The target is a TerB family tellurite resistance protein from Mucilaginibacter, or possibly one domain of it: MQATTSISARSLQYYIIARRWLSDLEFFKIETSFLQRLLDKHIAGLQDMNHIHQLIAAGKALKHLQDIEVEELLTRQVRLLELMSEDIIPEDTDALASTQIKLANFMANLTREFRQVKQDLFNLVLDTAQVNNNITT

The starting binder is a minibinder of 90 residues: MSDYNIEDFDFDDPNAGKMDILDAVARAMASYEAQGLSDLEIAKSILSVGKNNPELGELLGDAVLIFGMDFDEDEEALRVLDEHRRKYSQ

The site lies on helices of the target. Its nonpolar side chains include Phe27, Ile30, Phe34, Leu38, Phe122 and Leu126, and its charged ones include Glu31, Arg37, Lys41 and Lys118. The binder approaches mainly with its first helix, the end of its third helix and the loop that follows. All structures and binding effects described here are inferred by computation, and none has been observed in an experiment.

## Mutant 1: position 33

Assuming the binder acquires lysine in place of Glu33, the complex is predicted to be much less stable. Glu33, on the first helix, forms a salt bridge with the target's Arg37. Lysine rests against the target's Phe34 but cannot keep that bridge. Replacing an attractive charge pair with two neighbouring positive charges is the likely cost.

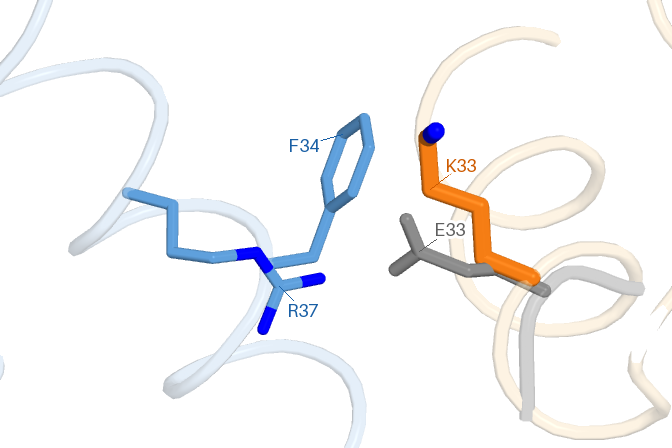
Lysine in place of Glu33, with the old side chain in gray, the new one in orange and the target's Phe34 and Arg37 in blue. Each close-up shows one of several predicted models, with close polar atoms joined by dashes; a bond that most other predictions lack is treated as absent in the text.

## Mutant 2: positions 23, 27 and 69

With asparagine in place of both Asp23 and Arg27, and lysine in place of Met69, predicted affinity falls relative to the best design so far. On the first helix, Asp23 pairs with the target's Lys118 but lies near its Glu31, while Arg27 lies near Lys118. The asparagines remove these like-charge encounters and both hydrogen-bond to Lys118, but the salt bridge goes.

In the loop, Met69 lies against the target's Phe34, Arg37, Leu38 and Lys41, whereas lysine only grazes Lys41. Either the lost bridge or the lost packing could account for the decline.

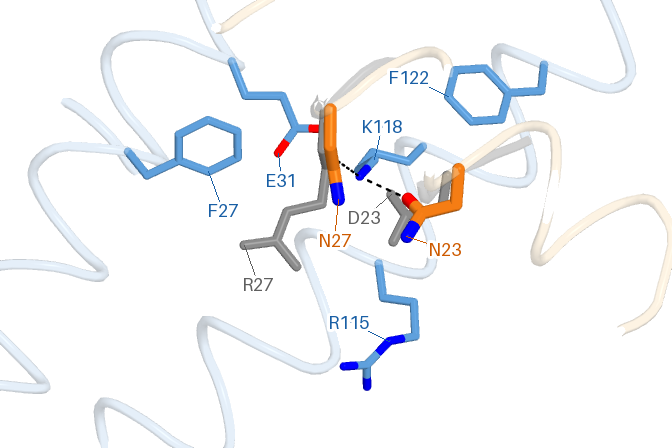
Asparagine in place of Asp23 and Arg27, with the target's Phe27, Glu31, Lys118 and Phe122.

## Mutant 3: positions 23 and 67

This mutant carries lysine in place of Asp23 and tyrosine in place of Phe67. The predicted outcome is a large loss of affinity. No reliable bound arrangement emerges, so only the old contacts offer clues. Lysine would face the target's Lys118 with a like charge. Tyrosine would bring a hydroxyl to the spot where Phe67, on the third helix, meets the target's Phe34, Leu38 and Phe122. Either could be harmful.

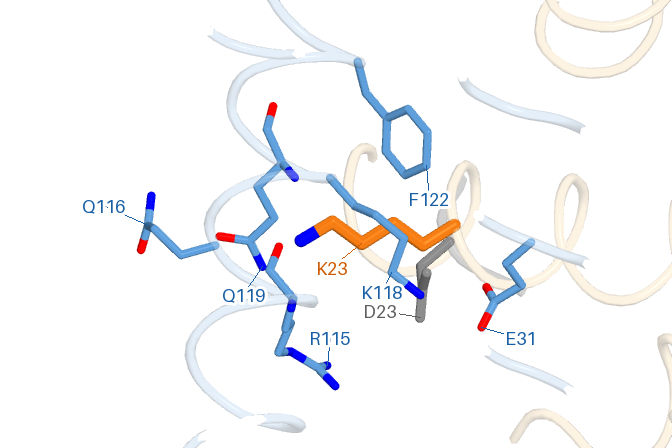
Lysine in place of Asp23, laid onto the earlier design's pose, with the target's Glu31, Arg115, Lys118 and Phe122.

## Mutant 4: position 26

According to the model, glutamine in place of Ala26 probably lowers affinity sharply. Ala26, on the first helix, touches the target's Phe122, and the mutant cannot be placed on the target with confidence. A larger, polar side chain may be hard to accommodate in this version of the binder, but there are no new contacts to show why.

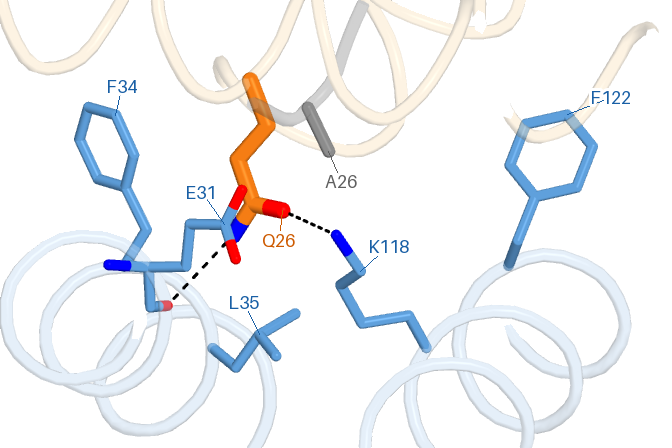
Glutamine in place of Ala26, with the target's Phe34, Leu35, Lys118 and Phe122.

## Mutant 5: positions 23, 30 and 69

Given asparagine in place of Asp23, glutamate in place of Ala30 and leucine in place of Met69, the complex is expected to be far less stable. Its geometry is uncertain. Asparagine gives up the charge that pairs with the target's Lys118, and glutamate puts a charge where the first helix meets the target's Phe34. Leucine keeps the loop position nonpolar. The individual effects cannot be separated.

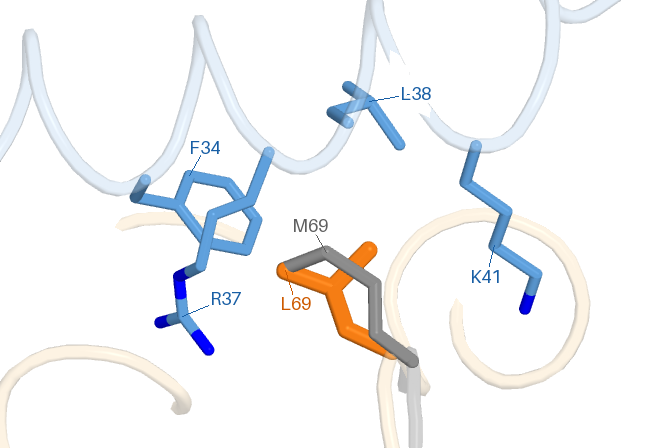
Leucine in place of Met69, with the target's Phe34, Arg37, Leu38 and Lys41.

## Mutant 6: positions 27, 69 and 90

For the mutant with lysine in place of Arg27, aspartate in place of Met69 and alanine in place of Gln90, computed affinity falls steeply. Lysine keeps arginine's contact with the target's Glu31 but loses the one with its Phe27. Aspartate, short and charged, abandons methionine's packing and only brushes the target's Lys41. The terminal position 90 has no lasting contact in either form, so lost packing at the other two is the more plausible cause.

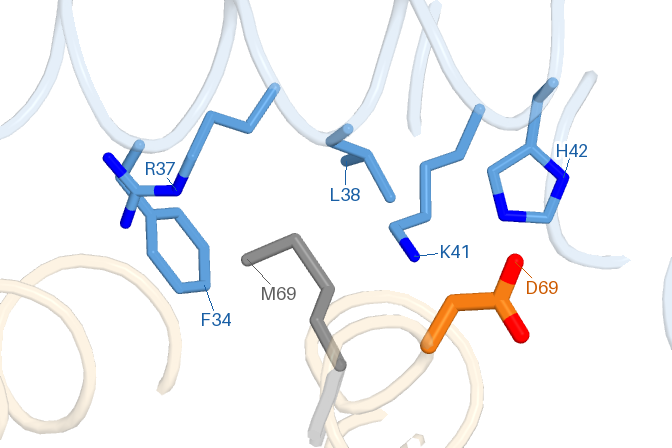
Aspartate in place of Met69, with the target's Phe34, Arg37, Leu38 and Lys41.

## Mutant 7: position 26

The change here is asparagine in place of Ala26, and the prediction is a large loss of affinity. As with glutamine, alanine's contact with the target's Phe122 gives way to a complex with no dependable pose. Shortening the amide side chain does not help in this background, and the cause remains unclear.

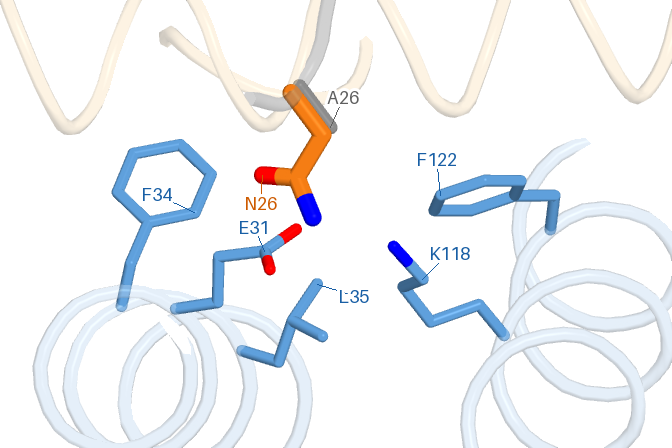
Asparagine in place of Ala26, laid onto the earlier design's pose, with the target's Phe34, Leu35, Lys118 and Phe122.

## Mutant 8: position 69

By the model's estimate, leucine in place of Met69 probably boosts affinity. Leucine retains the packing against the target's Phe34, Arg37 and Leu38 and the backbone hydrogen bond to Lys41, though it no longer packs against that lysine. The contacts alone do not explain the gain, but a branched, less flexible side chain may settle into the patch at lower entropic cost.

This mutant becomes the best design so far. It also suggests that the trouble in mutant 5 came from the accompanying changes.

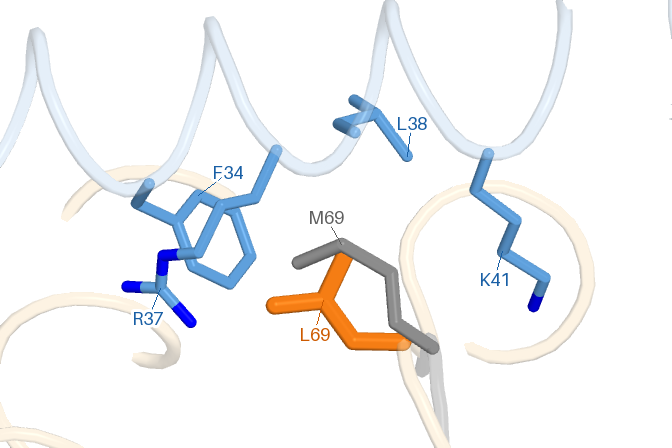
Leucine in place of Met69, with the target's Phe34, Arg37, Leu38 and Lys41.

## Mutant 9: positions 1 and 69

If the binder acquires arginine in place of Met1 and glutamate in place of Leu69, the modelled complex is much less stable. At the amino terminus, a glancing contact becomes a backbone hydrogen bond to the target's Ser23. Glutamate hydrogen-bonds to the target's His42 but gives up leucine's packing. The binder's Ile66 and Gly68 also lose backbone hydrogen bonds, to the target's His42 and Lys41 respectively, suggesting that the loop sits less securely.

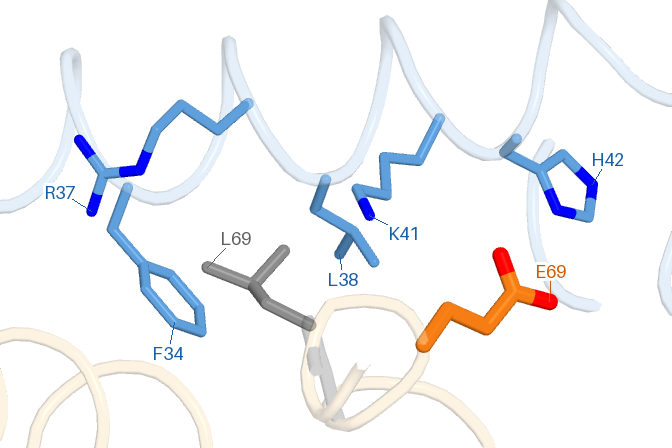
Glutamate in place of Leu69, with the target's Phe34, Arg37, Leu38, Lys41 and His42.

## Mutant 10: positions 62 and 85

With glutamate in place of both Asp62 and Arg85, predicted affinity falls below that of the best design so far. Asp62, on the third helix, lies against the target's Ile135, while its replacement only skims Leu126. Position 85, on the fourth helix, loses a faint contact with the target's Asn134. The binder's Ile66 also parts from the target's Ala129 and Ile135, so this edge of the interface appears to loosen.

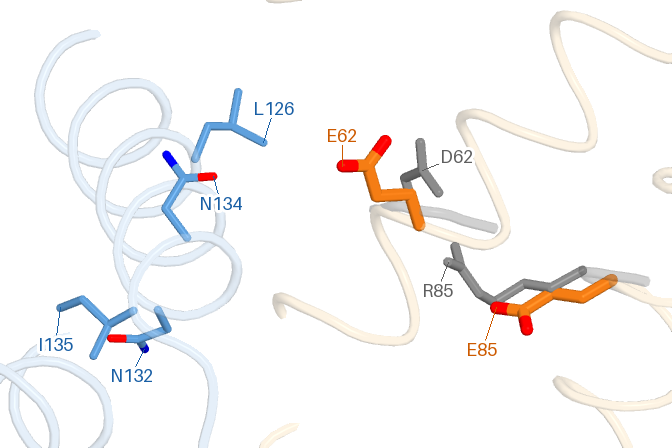
Glutamate in place of Asp62 and Arg85, with the target's Leu126, Asn134 and Ile135.

## Mutant 11: positions 30, 58 and 85

This mutant combines valine in place of Ala30, arginine in place of Glu58 and phenylalanine in place of Arg85. A large loss of affinity is predicted. Neither new residue at 58 or 85 makes steady contact. Valine extends alanine's contact with the target's Phe34 to Phe27 and Ile30, but the binder's Asp23 leaves the target's Phe122, and Arg27 loses a salt bridge with the target's Glu31. The added bulk may displace the first helix, although valine is not tested alone.

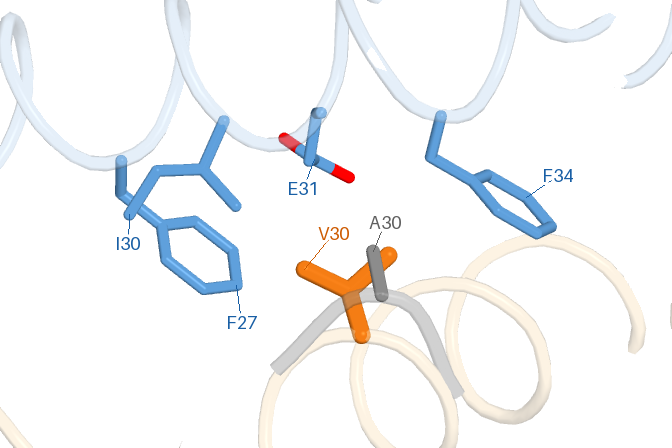
Valine in place of Ala30, with the target's Phe27, Ile30, Glu31 and Phe34.

## Mutant 12: positions 2 and 85

The model indicates that valine in place of Ser2, with leucine in place of Arg85, probably lowers affinity greatly. No trustworthy pose results. Ser2, in the opening loop, makes a backbone hydrogen bond to the target's Ser23, and Arg85 scarcely reaches the target's Asn134. Such light contacts do not explain so large an effect.

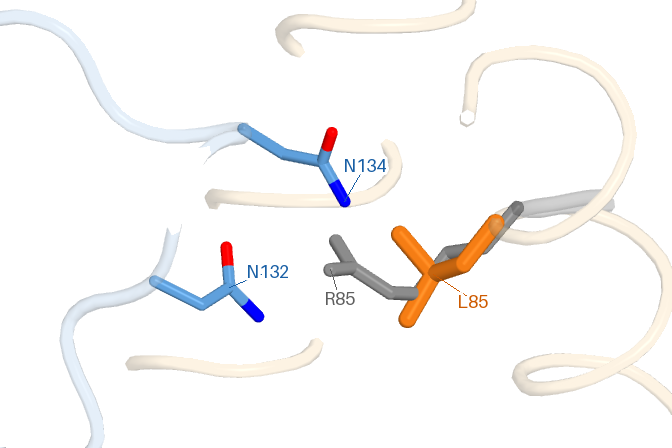
Leucine in place of Arg85, laid onto the earlier design's pose, with the target's Asn132 and Asn134.

## Mutant 13: positions 62 and 69

Assuming alanine in place of Asp62 and glutamate in place of Leu69, the complex is expected to be far less stable. Alanine keeps only a trace of the contact with the target's Ile135. Glutamate reaches the target's Lys41 and His42 but leaves Phe34, Arg37 and Leu38. The binder's Ile66 and Gly68 lose the same backbone bonds as in mutant 9, which points to the shared glutamate as a cause.

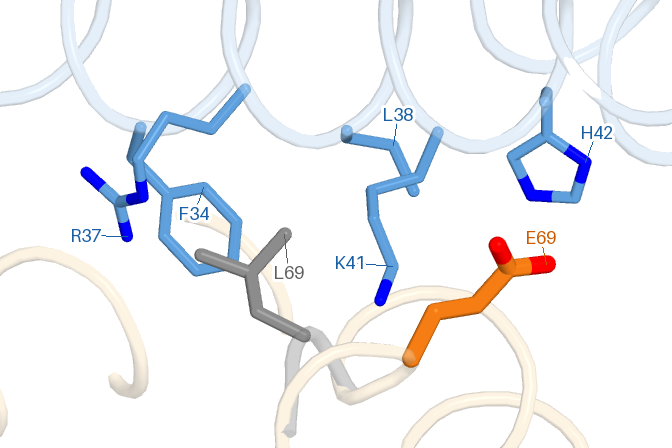
Glutamate in place of Leu69, with the target's Phe34, Arg37, Leu38, Lys41 and His42.

## Mutant 14: positions 29 and 65

For the mutant with phenylalanine in place of Met29 and glutamate in place of Leu65, computed affinity rises. Phenylalanine, on the first helix, keeps methionine's contact with the target's Phe34 and offers it an aromatic partner. The neighbouring Ala30 gains contacts with the target's Ile30 and Glu31. Position 65, on the third helix, has no steady contact before or after.

Closer seating of the first helix is a reasonable explanation, but neither change is isolated. Both pass into the best design so far.

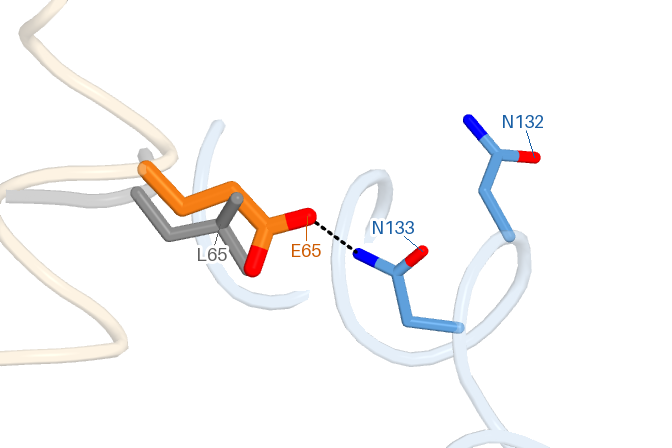
Glutamate in place of Leu65, with the target's Asn132 and Asn133.

## Mutant 15: positions 34 and 69

Here the changes are tyrosine in place of Ala34 and glutamine in place of Leu69. The predicted outcome is essentially unchanged affinity. Tyrosine, on the first helix, touches the target's Ile30 as alanine does. Glutamine trades leucine's packing for packing and a hydrogen bond with the target's His42, while the binder's Asp70 gains a salt bridge to the target's Lys41. Gains and losses may cancel, and neither change is kept.

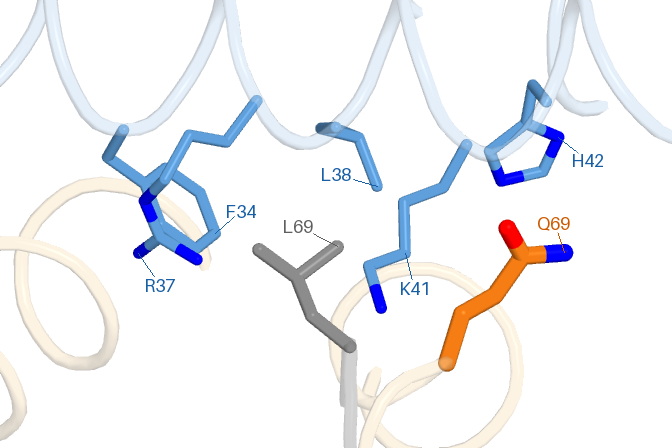
Glutamine in place of Leu69, with the target's Phe34, Arg37, Leu38, Lys41 and His42.

## Mutant 16: positions 3, 19 and 26

In the model, asparagine in place of Asp3, leucine in place of Met19 and glutamine in place of Ala26 together probably boost affinity. Position 3, in the opening loop, has no lasting contact either way. Leu19, on the first helix, keeps the target's Asn123 and exchanges Phe122 for Gln119. Gln26 lies against the target's Phe34, Leu35 and Phe122 and hydrogen-bonds to Lys118. The binder's Asp70 also gains a salt bridge with the target's Arg37.

Glutamine fares badly alone in mutant 4, so its fit apparently depends on its surroundings. Leucine may make room near the target's Phe122, or the changes already adopted may matter. All three changes enter the best design so far.

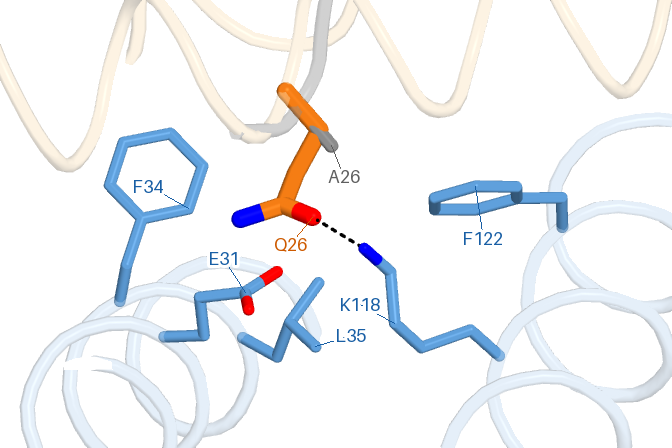
Glutamine in place of Ala26, with the target's Phe34, Leu35, Lys118 and Phe122.

## Mutant 17: positions 26, 34 and 70

Should the binder acquire isoleucine in place of Gln26, glycine in place of Ala34 and histidine in place of Asp70, the complex is predicted to be much less stable. Isoleucine still meets the target's Phe34 and Leu35 but loses Phe122 and cannot hydrogen-bond to Lys118. Glycine drops the contact with the target's Ile30 and may weaken the helix. Histidine, in the loop, forfeits the salt bridge with the target's Arg37. All three could contribute.

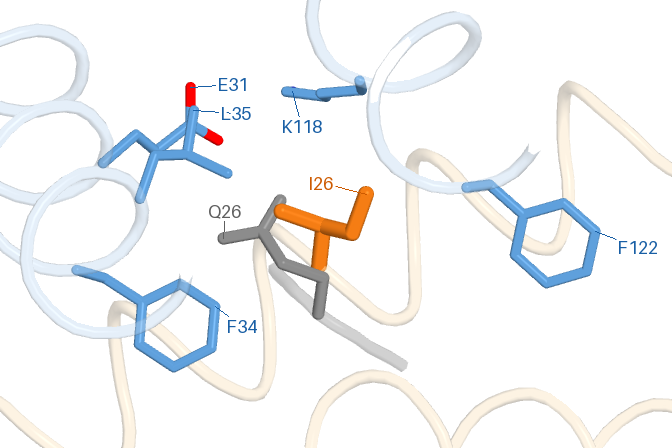
Isoleucine in place of Gln26, with the target's Phe34, Leu35, Lys118 and Phe122.

## What the target asks of a binder

The best design overall is mutant 16: MSNYNIEDFDFDDPNAGKLDILDAVQRAFASYEAQGLSDLEIAKSILSVGKNNPELGELLGDAVEIFGLDFDEDEEALRVLDEHRRKYSQ

It differs from the start by Asn3, Leu19, Gln26, Phe29, Glu65 and Leu69. Its predicted binding is far better, and its interface is modelled with confidence.

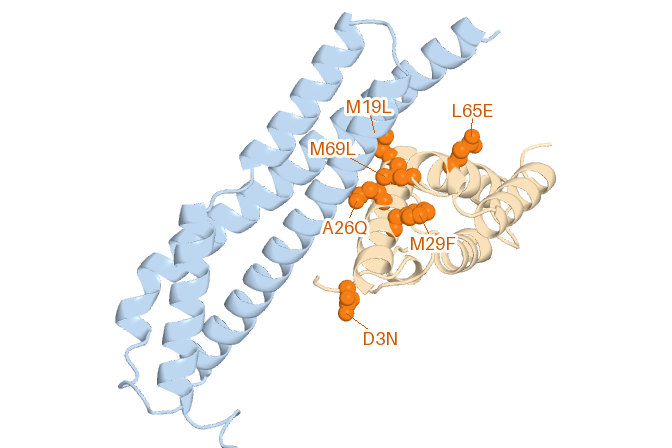
The whole final complex, with the target in pale blue, the binder in pale orange and the side chains that differ from the start as orange spheres.

The predictions favor nonpolar cover for the target's Phe34, Leu38, Phe122 and Leu126, supplied by the binder's Leu22, Phe29, Ala30, Phe67 and Leu69. Leucine at 69 is the only improvement shown by a single change, though glutamine is tolerated there alongside Tyr34. Around this core they favor acidic side chains: Glu33 and Asp70 for the target's Arg37, and Asp23 for its Lys118. Glutamine at 26 can combine packing with a hydrogen bond, but it is favored only in the later background that includes Leu19.

The predictions argue most directly against lysine at 33, and against an amide at 26 in the otherwise unchanged starting binder. With less certainty, because other changes accompany them, they disfavor a charge at 69, anything larger than alanine at 30, and the replacement of Asp23, Asp62 or Arg85.